Point mutations in a minibinder against an Amycolatopsis peptidase M41 domain-containing protein

The starting design is a 92-residue minibinder that rests against a largely helical surface of its target, a peptidase M41 domain-containing protein from Amycolatopsis.

Target sequence, possibly a single domain: MAKYTDEEAATLALAAHEVGHAMVCREYGLKVLGVWIRSDAGQMDHADPDMTNQAQVDGALAVFFGGLEAGAMWAQRNVGMWRGEAMRWSKKCSESDLGHYAKLRRQGSLSQAKHQDMARRVIRGNWGRIDRLAKKLAADGQLSGRHFT

Starting design: MDESLVLLLSRAEAREAQEIVASINGSSQRLVPLGADDDSDDPDDIFFYAVVGDPSPEDLRILEAKLAERFGKFGVGQPFLPKEIVEDYLRR

Modelled complex:
Amino acid sequence: MAKYTDEEAATLALAAHEVGHAMVCREYGLKVLGVWIRSDAGQMDHADPDMTNQAQVDGALAVFFGGLEAGAMWAQRNVGMWRGEAMRWSKKCSESDLGHYAKLRRQGSLSQAKHQDMARRVIRGNWGRIDRLAKKLAADGQLSGRHFT
Amino acid sequence: MDESLVLLLSRAEAREAQEIVASINGSSQRLVPLGADDDSDDPDDIFFYAVVGDPSPEDLRILEAKLAERFGKFGVGQPFLPKEIVEDYLRR
């Protein structure tokens, strides 16, 4: 028996994707300005990194993988996908994020594999909180940055 | 604007994609990872892969069709990256 309708699943997965971005921001000291979803679109805004702080710059680059990794975790936990399948599924929603990453990657000091691992560790280490906030985001349509301090 | 054909793939997917690229008769095209994927110890990490070798327009159309059938619309026929960015990755 499916846990969610297709529409509920799409909304919750989108919410998890956006909360994933915000949680990576929180880990690396980037102020989250807000998170929004409506219809089939989501957005997370954060303050610019301090370009003299290499950890914040690499953290901001890792943020681009936060949606990918959170979406994949959502699919593993709620649809029962294996990780490889979940990642292939989640990348379909992440093309814009990763395109922006590619354009900005030169600002960082780490490899792409390291940036993706940074995001993955945040998502894995905070999944309970991401899941709860994704449900709240889906219900309310928005979260203020106070949830990510 | 000059854009390269680029795919977002895991390493497992990249092996399949390379077989498709290699199947184009007379082709010198190859699939090249953008970034240092030899750092990665997770086979499910997603990287950009570029088709290099300047395919003819017909070869490109065939590649795009085959790759889209296997991997879907993203990463095929929707190039994200200007050629200069792809070249910058390849110089690393």
């Amino acid at each position: 028996m499916a846990k969610y309708t297709d529409e509920e699943a799409a909304t919750l997965a989108l919410a998890a994707h956006e909360v994933g971005h915000a949680m990576v921001c929180r880990e690396y000291g980037l102020k989250v300005l807000g998170v929004w979803i409506r219809s089939d679109a989501g957005q997370m805004d954060h303050a610019d990194p301090d370009m003299t702080n290499q950890a914040q710059v690499d953290g901001a680059l890792a943020v681009f993988f936060g949606g990918l990794e959170a979406g994949a975790m959502w699919a593993q936990r709620n649809v029962g996908m294996w990780r490889g399948e979940a990642m292939r599924w989640s990348k379909k929603c992440s093309e814009s994020d990763l395109g922006h990453y590619a354009k900005l990657r030169r600002q960082g000091s780490l490899s792409q594999a390291k940036h993706q691992d940074m995001a993955r560790r945040v998502i894995r280490g905070n999944w309970g909180r991401i899941d709860r906030l994704a449900k709240k985001l889906a219900a309310d349509g928005q979260l203020s940055g106070r949830h990510f301090t | 604007m000059d854009e390269s054909l680029v795919l977002l793939l895991s390493r497992a997917e990249a092996r399949e994609a390379q077989e498709i690229v290699a199947s184009i008769n007379g082709s010198s095209q190859r699939l090249v990872p953008l970034g240092a994927d030899d750092d990665s110890d997770d086979p499910d990490d997603i990287f950009f892969y570029a088709v290099v070798g300047d395919p003819s327009p017909e070869d490109l159309r065939i590649l795009e069709a085959k790759l889209a059938e296997r991997f879907g619309k993203f990463g095929v026929g929707q190039p994200f990256l200007p050629k200069e960015i792809v070249e910058d990755y390849l110089r690393r």

Binder residues Leu8, Phe48, Leu81 and Tyr89 cover the target helix around Leu98 and Ala102, while binder Ile46 and Phe47 meet the region around target Gln112. An acidic binder loop carrying Asp42 and Asp45 faces target Arg83 and Arg120. Further salt bridges join binder Glu13 to target Lys91 and binder Asp88 to target Arg106.

All structures and mutation effects described here are computed predictions, not measurements. Each step makes one mutation in the reference, the best design up to that point.

Step 1. A36G in the binder is predicted to strengthen binding greatly. In its loop, Ala36 only grazes target Ala113, whereas Gly36 forms a backbone-to-backbone hydrogen bond with it. The backbones of binder Leu34 and Gly35 also gain hydrogen bonds to target Arg105, and binder Leu81 reaches target Gly99. Removing the methyl group probably lets the loop settle closer. This variant becomes the reference.

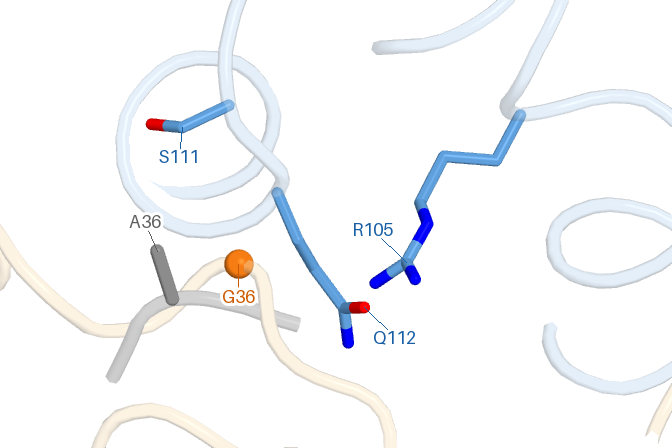
A36G, with the old side chain in gray, the new residue in orange and target Arg105, Ser111 and Gln112 in blue. In every panel, a dashed line is a polar contact in that particular model; some don't hold up in repeat predictions, and the text doesn't count them.

Step 2. Relative to the reference, Q78H is expected to bind about the same. This position in the fourth strand hydrogen-bonds to target Glu95 through its backbone, as either glutamine or histidine. The reference keeps Gln78.

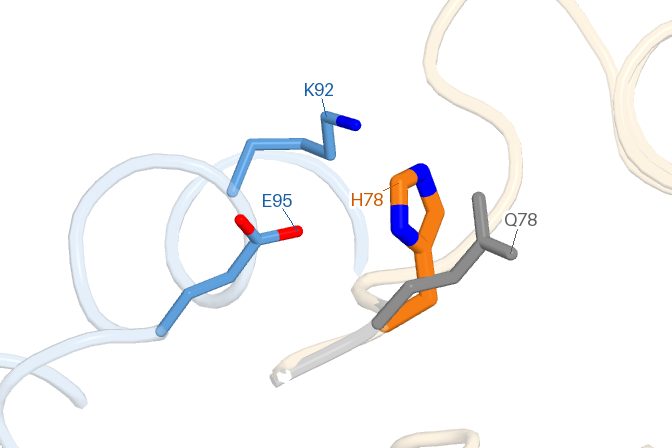
Q78H with target Lys92 and Glu95.

Step 3. Predicted affinity for the Q78T variant stays about level, and the reference stands. Threonine also preserves the backbone bond to target Glu95, suggesting that the side chain here matters little.

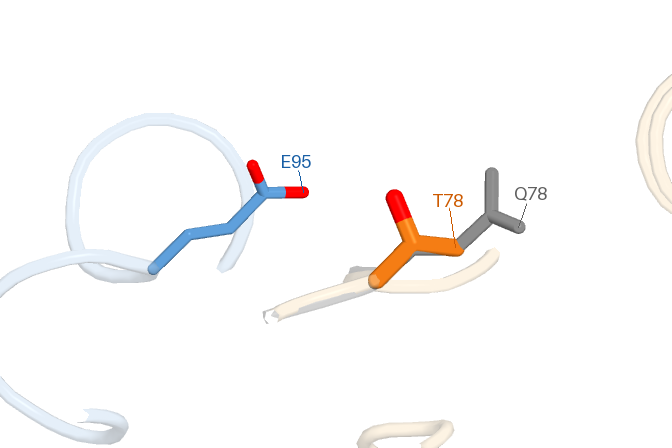
Q78T beside target Glu95.

Step 4. Carrying D42G, the binder is modelled as severely impaired in binding. Loop residue Asp42 forms salt bridges with target Arg83 and Arg120, while glycine makes no lasting contact. Binder Phe47 also comes away from target Gln112 and Ala113. The carboxylate appears to anchor this stretch of the binder, and it is retained.

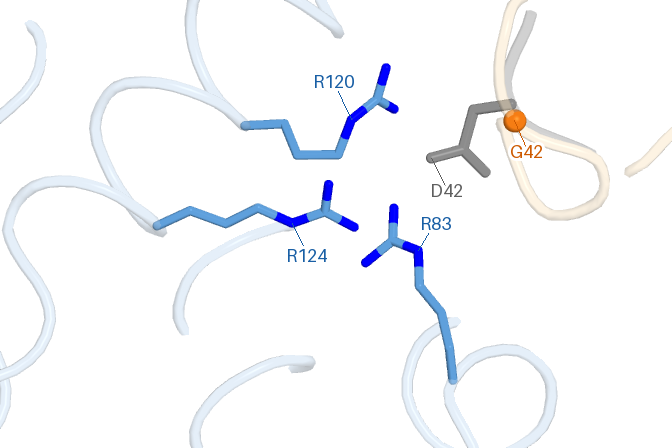
D42G with target Arg83, Arg120 and Arg124.

Step 5. With E13D, predicted association with the target seems to hold. Glu13, in the first helix, pairs with target Arg88 and Lys91, and the shorter aspartate pairs only with Arg88. New contacts elsewhere, including binder Ile46 against target Leu68, may compensate, or the negative charge may be enough. The reference keeps Glu13.

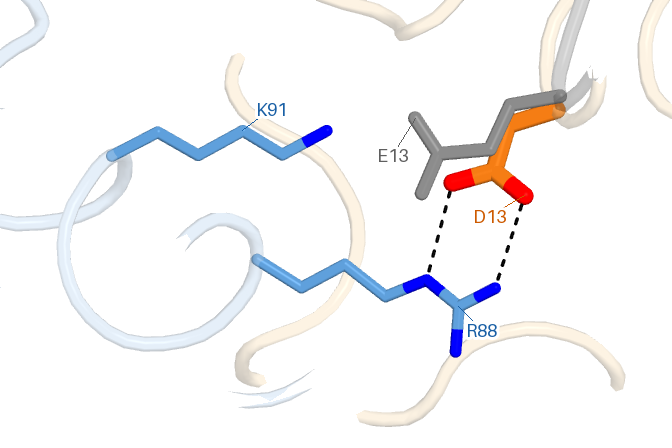
E13D with target Arg88 and Lys91.

Step 6. The G35A variant's affinity is estimated to be far below that of the reference. Gly35 hydrogen-bonds through its backbone to target Arg105, but alanine merely brushes Arg105 and Gln112. Binder Leu34 and Gly36 lose their backbone bonds too, and gains elsewhere do not make up for this. The added methyl group probably distorts the loop, and Gly35 stays.

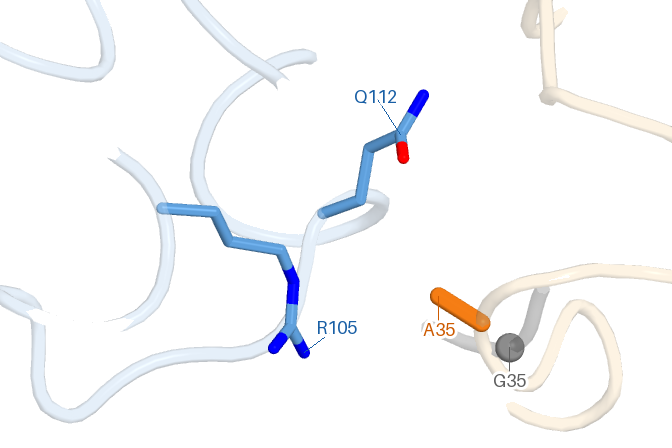
G35A near target Arg105 and Gln112.

Step 7. L8N in the binder is predicted to weaken binding and is not kept. In the first strand, asparagine retains the backbone bond to target Lys91 and the contact with Leu98, but lacks leucine's packing against Glu95. Binder Leu81 and Pro82 also lose touch with target Gly99 and Lys103, respectively. A polar amide likely suits this partly nonpolar patch less well.

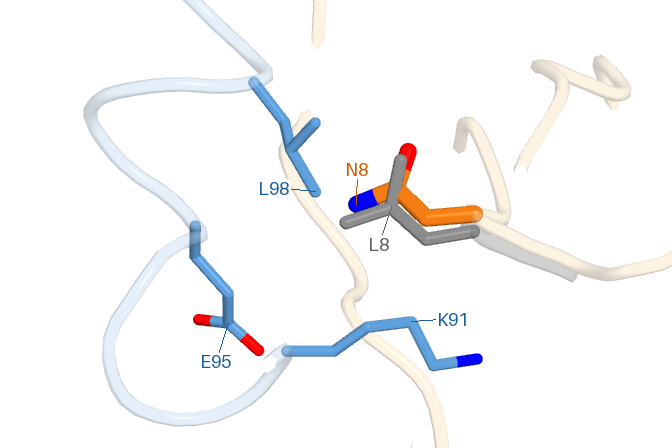
L8N with target Lys91, Glu95 and Leu98.

Step 8. Relative to the reference, G36P is expected to bind much worse. Proline has no stable contact where glycine bonded to target Ala113, and binder Gly35 loses its bond to target Arg105. Proline is rigid and lacks an amide hydrogen; since alanine also fares poorly, the loop seems to need glycine's small size or flexibility. Gly36 stays.

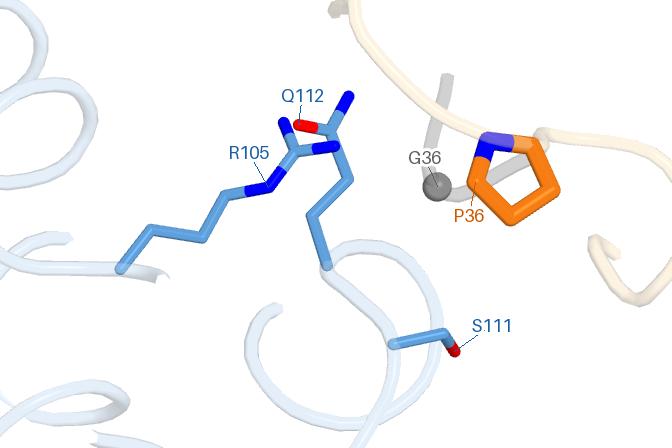
G36P with target Arg105, Ser111 and Gln112.

Step 9. Predicted affinity for the R92Y variant is essentially unchanged. The binder's terminal Arg92 lies near the similarly charged target Arg105, whereas tyrosine rests against target Arg106, which also gains a hydrogen bond with the backbone of binder Asp88. These apparently favorable changes may count for little at a chain end. The reference keeps Arg92.

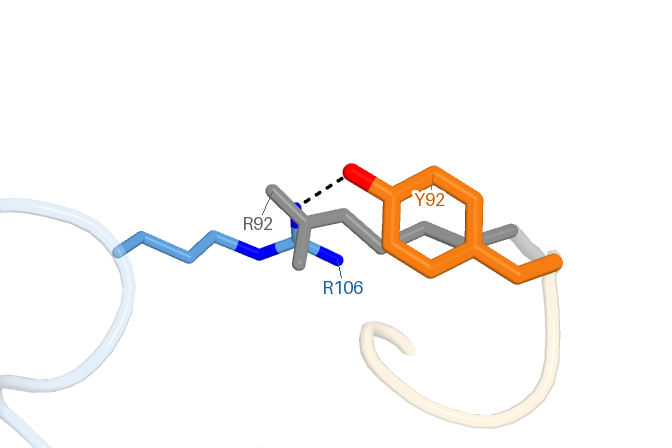
R92Y beside target Arg106.

Step 10. Carrying E13F, the binder is predicted to be greatly impaired in binding. The variant cannot be placed reliably on the target, so its contacts are unknown. Phenylalanine cannot replace the salt bridges from Glu13 to target Arg88 and Lys91, which is a plausible cause. The mutation is dropped.

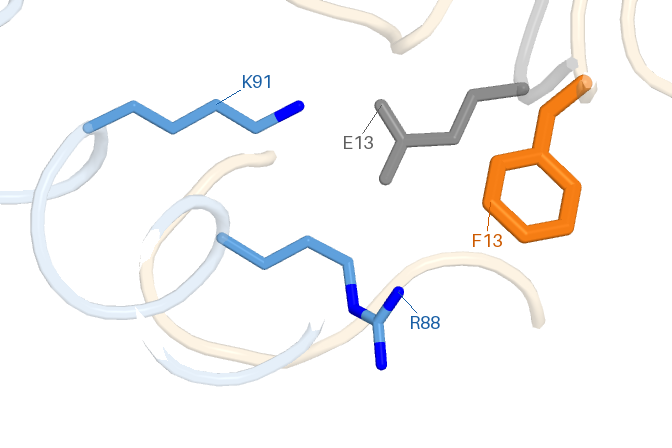
E13F, superimposed on the earlier design's pose, with target Arg88 and Lys91.

Step 11. With G77A, modelled association with the target improves. Gly77, in the fourth strand, hardly reaches target Glu95, while alanine nestles against Lys91, Lys92 and Glu95. The backbones of binder Gly75 and Val76 gain hydrogen bonds to target Lys91 and Lys92, respectively. The methyl group likely fills a gap among the aliphatic stems of these charged side chains. A36G/G77A becomes the reference.

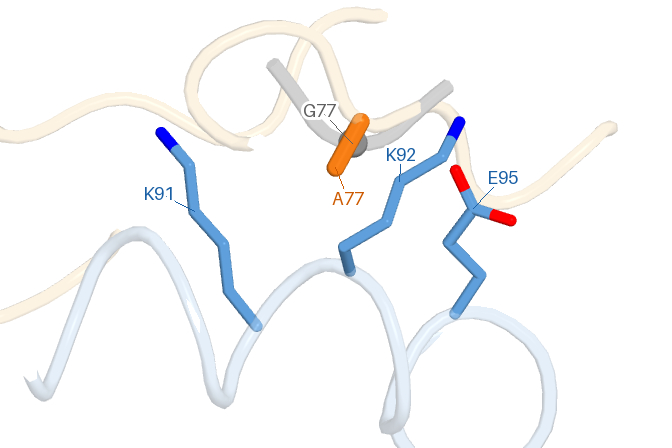
G77A with target Lys91, Lys92 and Glu95.

Step 12. The E13M variant's affinity is estimated to be much lower than that of the reference. Methionine lies against target Arg88 as glutamate does, but forms no salt bridge with Arg88 or Lys91. The bridge from binder Asp44 to target Arg83 is among the other losses. Charge thus seems to matter more than length at this position, and Glu13 stays.

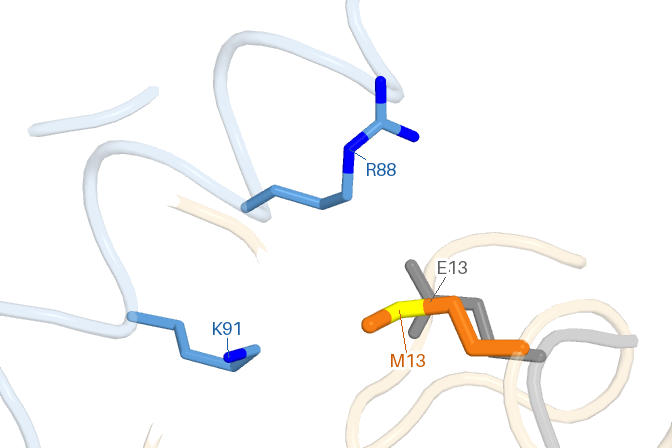
E13M with target Arg88 and Lys91.

Step 13. E13K in the binder is predicted to weaken binding sharply and is discarded. No dependable bound arrangement emerges. Lysine would bring a positive charge to where glutamate pairs with target Arg88 and Lys91, presumably turning attraction into repulsion.

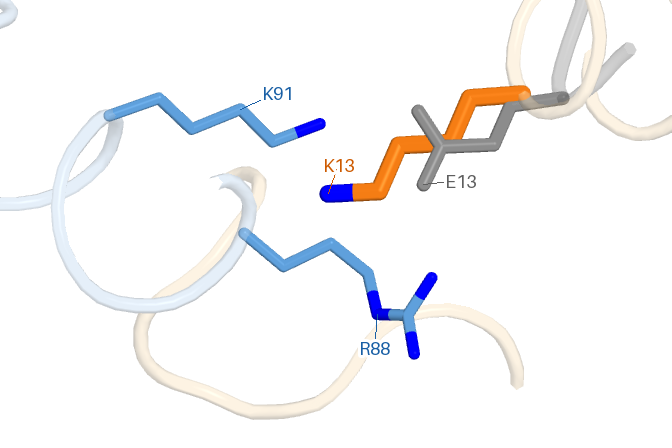
E13K, superimposed on the earlier design's pose, with target Arg88 and Lys91.

Step 14. Relative to the reference, G75A is expected to bind far worse. This loop position trades its backbone bond to target Lys91 for a glancing contact with Glu95. Distant contacts also break, including binder Glu13 with target Arg88 and binder Gly35 with target Arg105. Alanine may reshape the loop and shift the whole binder. Gly75 is retained.

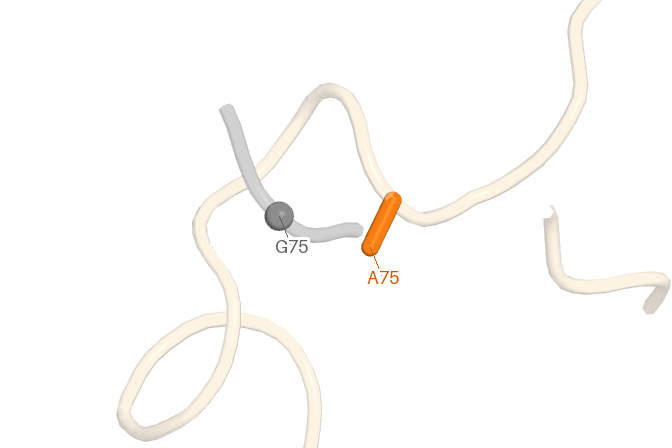
G75A, with the old binder superimposed on the new pose and no target residue near enough to draw.

Step 15. Predicted affinity for the F48Y variant falls steeply. Phe48, in the third strand, sits among target Leu98, Tyr101, Ala102 and Gln112, and the tyrosine variant has no trustworthy placement to compare. The site may lack the room or a hydrogen-bonding partner for a hydroxyl group. The reference is unchanged.

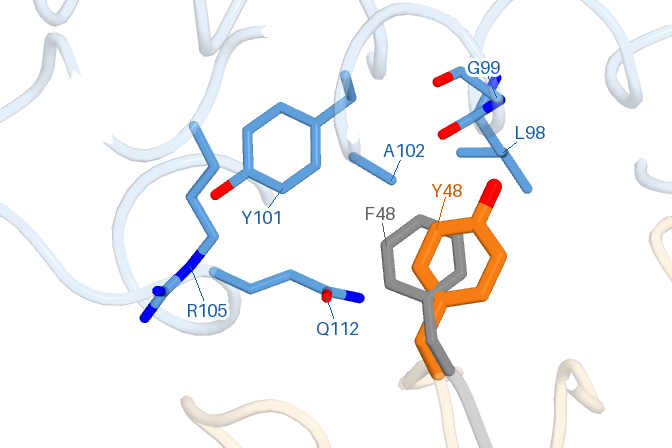
F48Y with target Leu98, Gly99, Tyr101, Ala102, Arg105 and Gln112.

Step 16. Carrying F48I, the binder is computed to bind much more weakly than the reference. Isoleucine keeps the contact with target Ala102 but misses Leu98, Tyr101 and Gln112, and binder Gly36 loses its backbone bonds to target Gln112 and Ala113. A shorter, branched side chain apparently cannot fill the space the flat ring occupies. Phe48 stays.

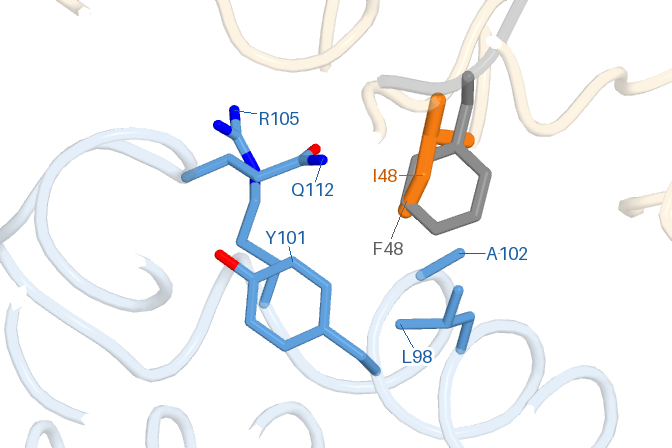
F48I with target Leu98, Tyr101, Ala102, Arg105 and Gln112.

Step 17. With L34W, predicted association with the target deteriorates badly. Leu34 binds target Arg105 through its backbone, and the variant's position is too uncertain for contacts to explain the loss. The bulky indole may crowd this closely fitted loop. The reference keeps Leu34.

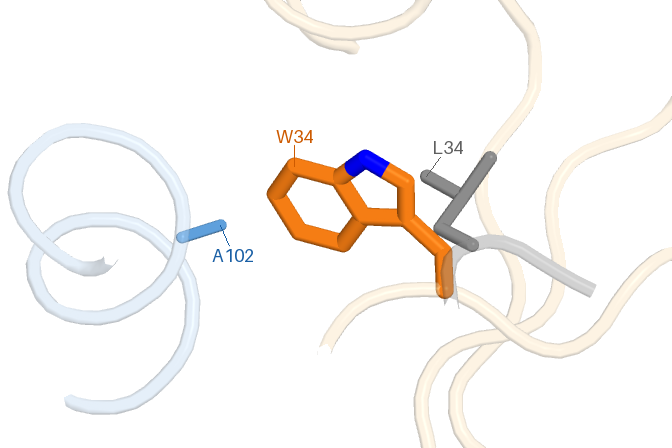
L34W near target Ala102.

Step 18. The P79V variant's affinity is estimated to be higher than that of the reference. Pro79, in the fourth strand, only skims target Glu95 and Gly99, whereas valine fits against both. Binder Ile46 gains contact with target Lys91, although binder Phe74, Leu81 and Pro82 give up some packing. Valine favors strands and probably fills the hollow that Gly99 leaves on the target helix. The mutation is carried forward.

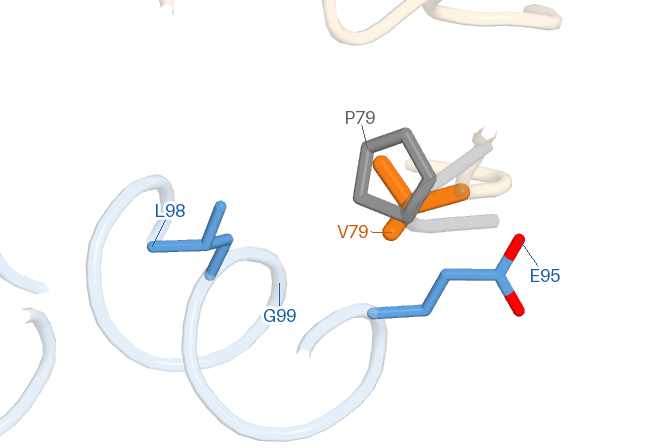
P79V with target Glu95, Leu98 and Gly99.

The best design overall is A36G/G77A/P79V, which has a confidently modelled interface and is predicted to bind far better than the starting design.

Final design: MDESLVLLLSRAEAREAQEIVASINGSSQRLVPLGGDDDSDDPDDIFFYAVVGDPSPEDLRILEAKLAERFGKFGVAQVFLPKEIVEDYLRR

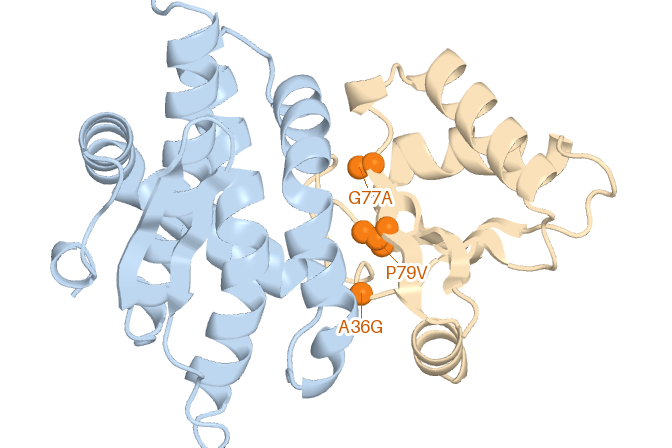
The final complex, with the target in pale blue, the binder in pale orange and the A36G/G77A/P79V mutations as orange spheres.

Against this target, the predictions favor closely fitting nonpolar side chains along the helix from Lys91 to Ala102, supplied by binder Leu8, Phe48, Ala77 and Val79. They favor acidic residues opposite its basic patches: binder Asp42 at target Arg83 and Arg120, and glutamate or aspartate at binder position 13, near target Arg88 and Lys91. They also favor glycine at binder positions 35, 36 and 75, where the backbone itself hydrogen-bonds to the target. Binder positions 78 and 92 tolerate the replacements tried, without clear gain. The changes to avoid, by these predictions, are side chains at those glycines, loss of either negative charge, a polar amide at position 8, tryptophan at 34, and even seemingly conservative replacements for Phe48.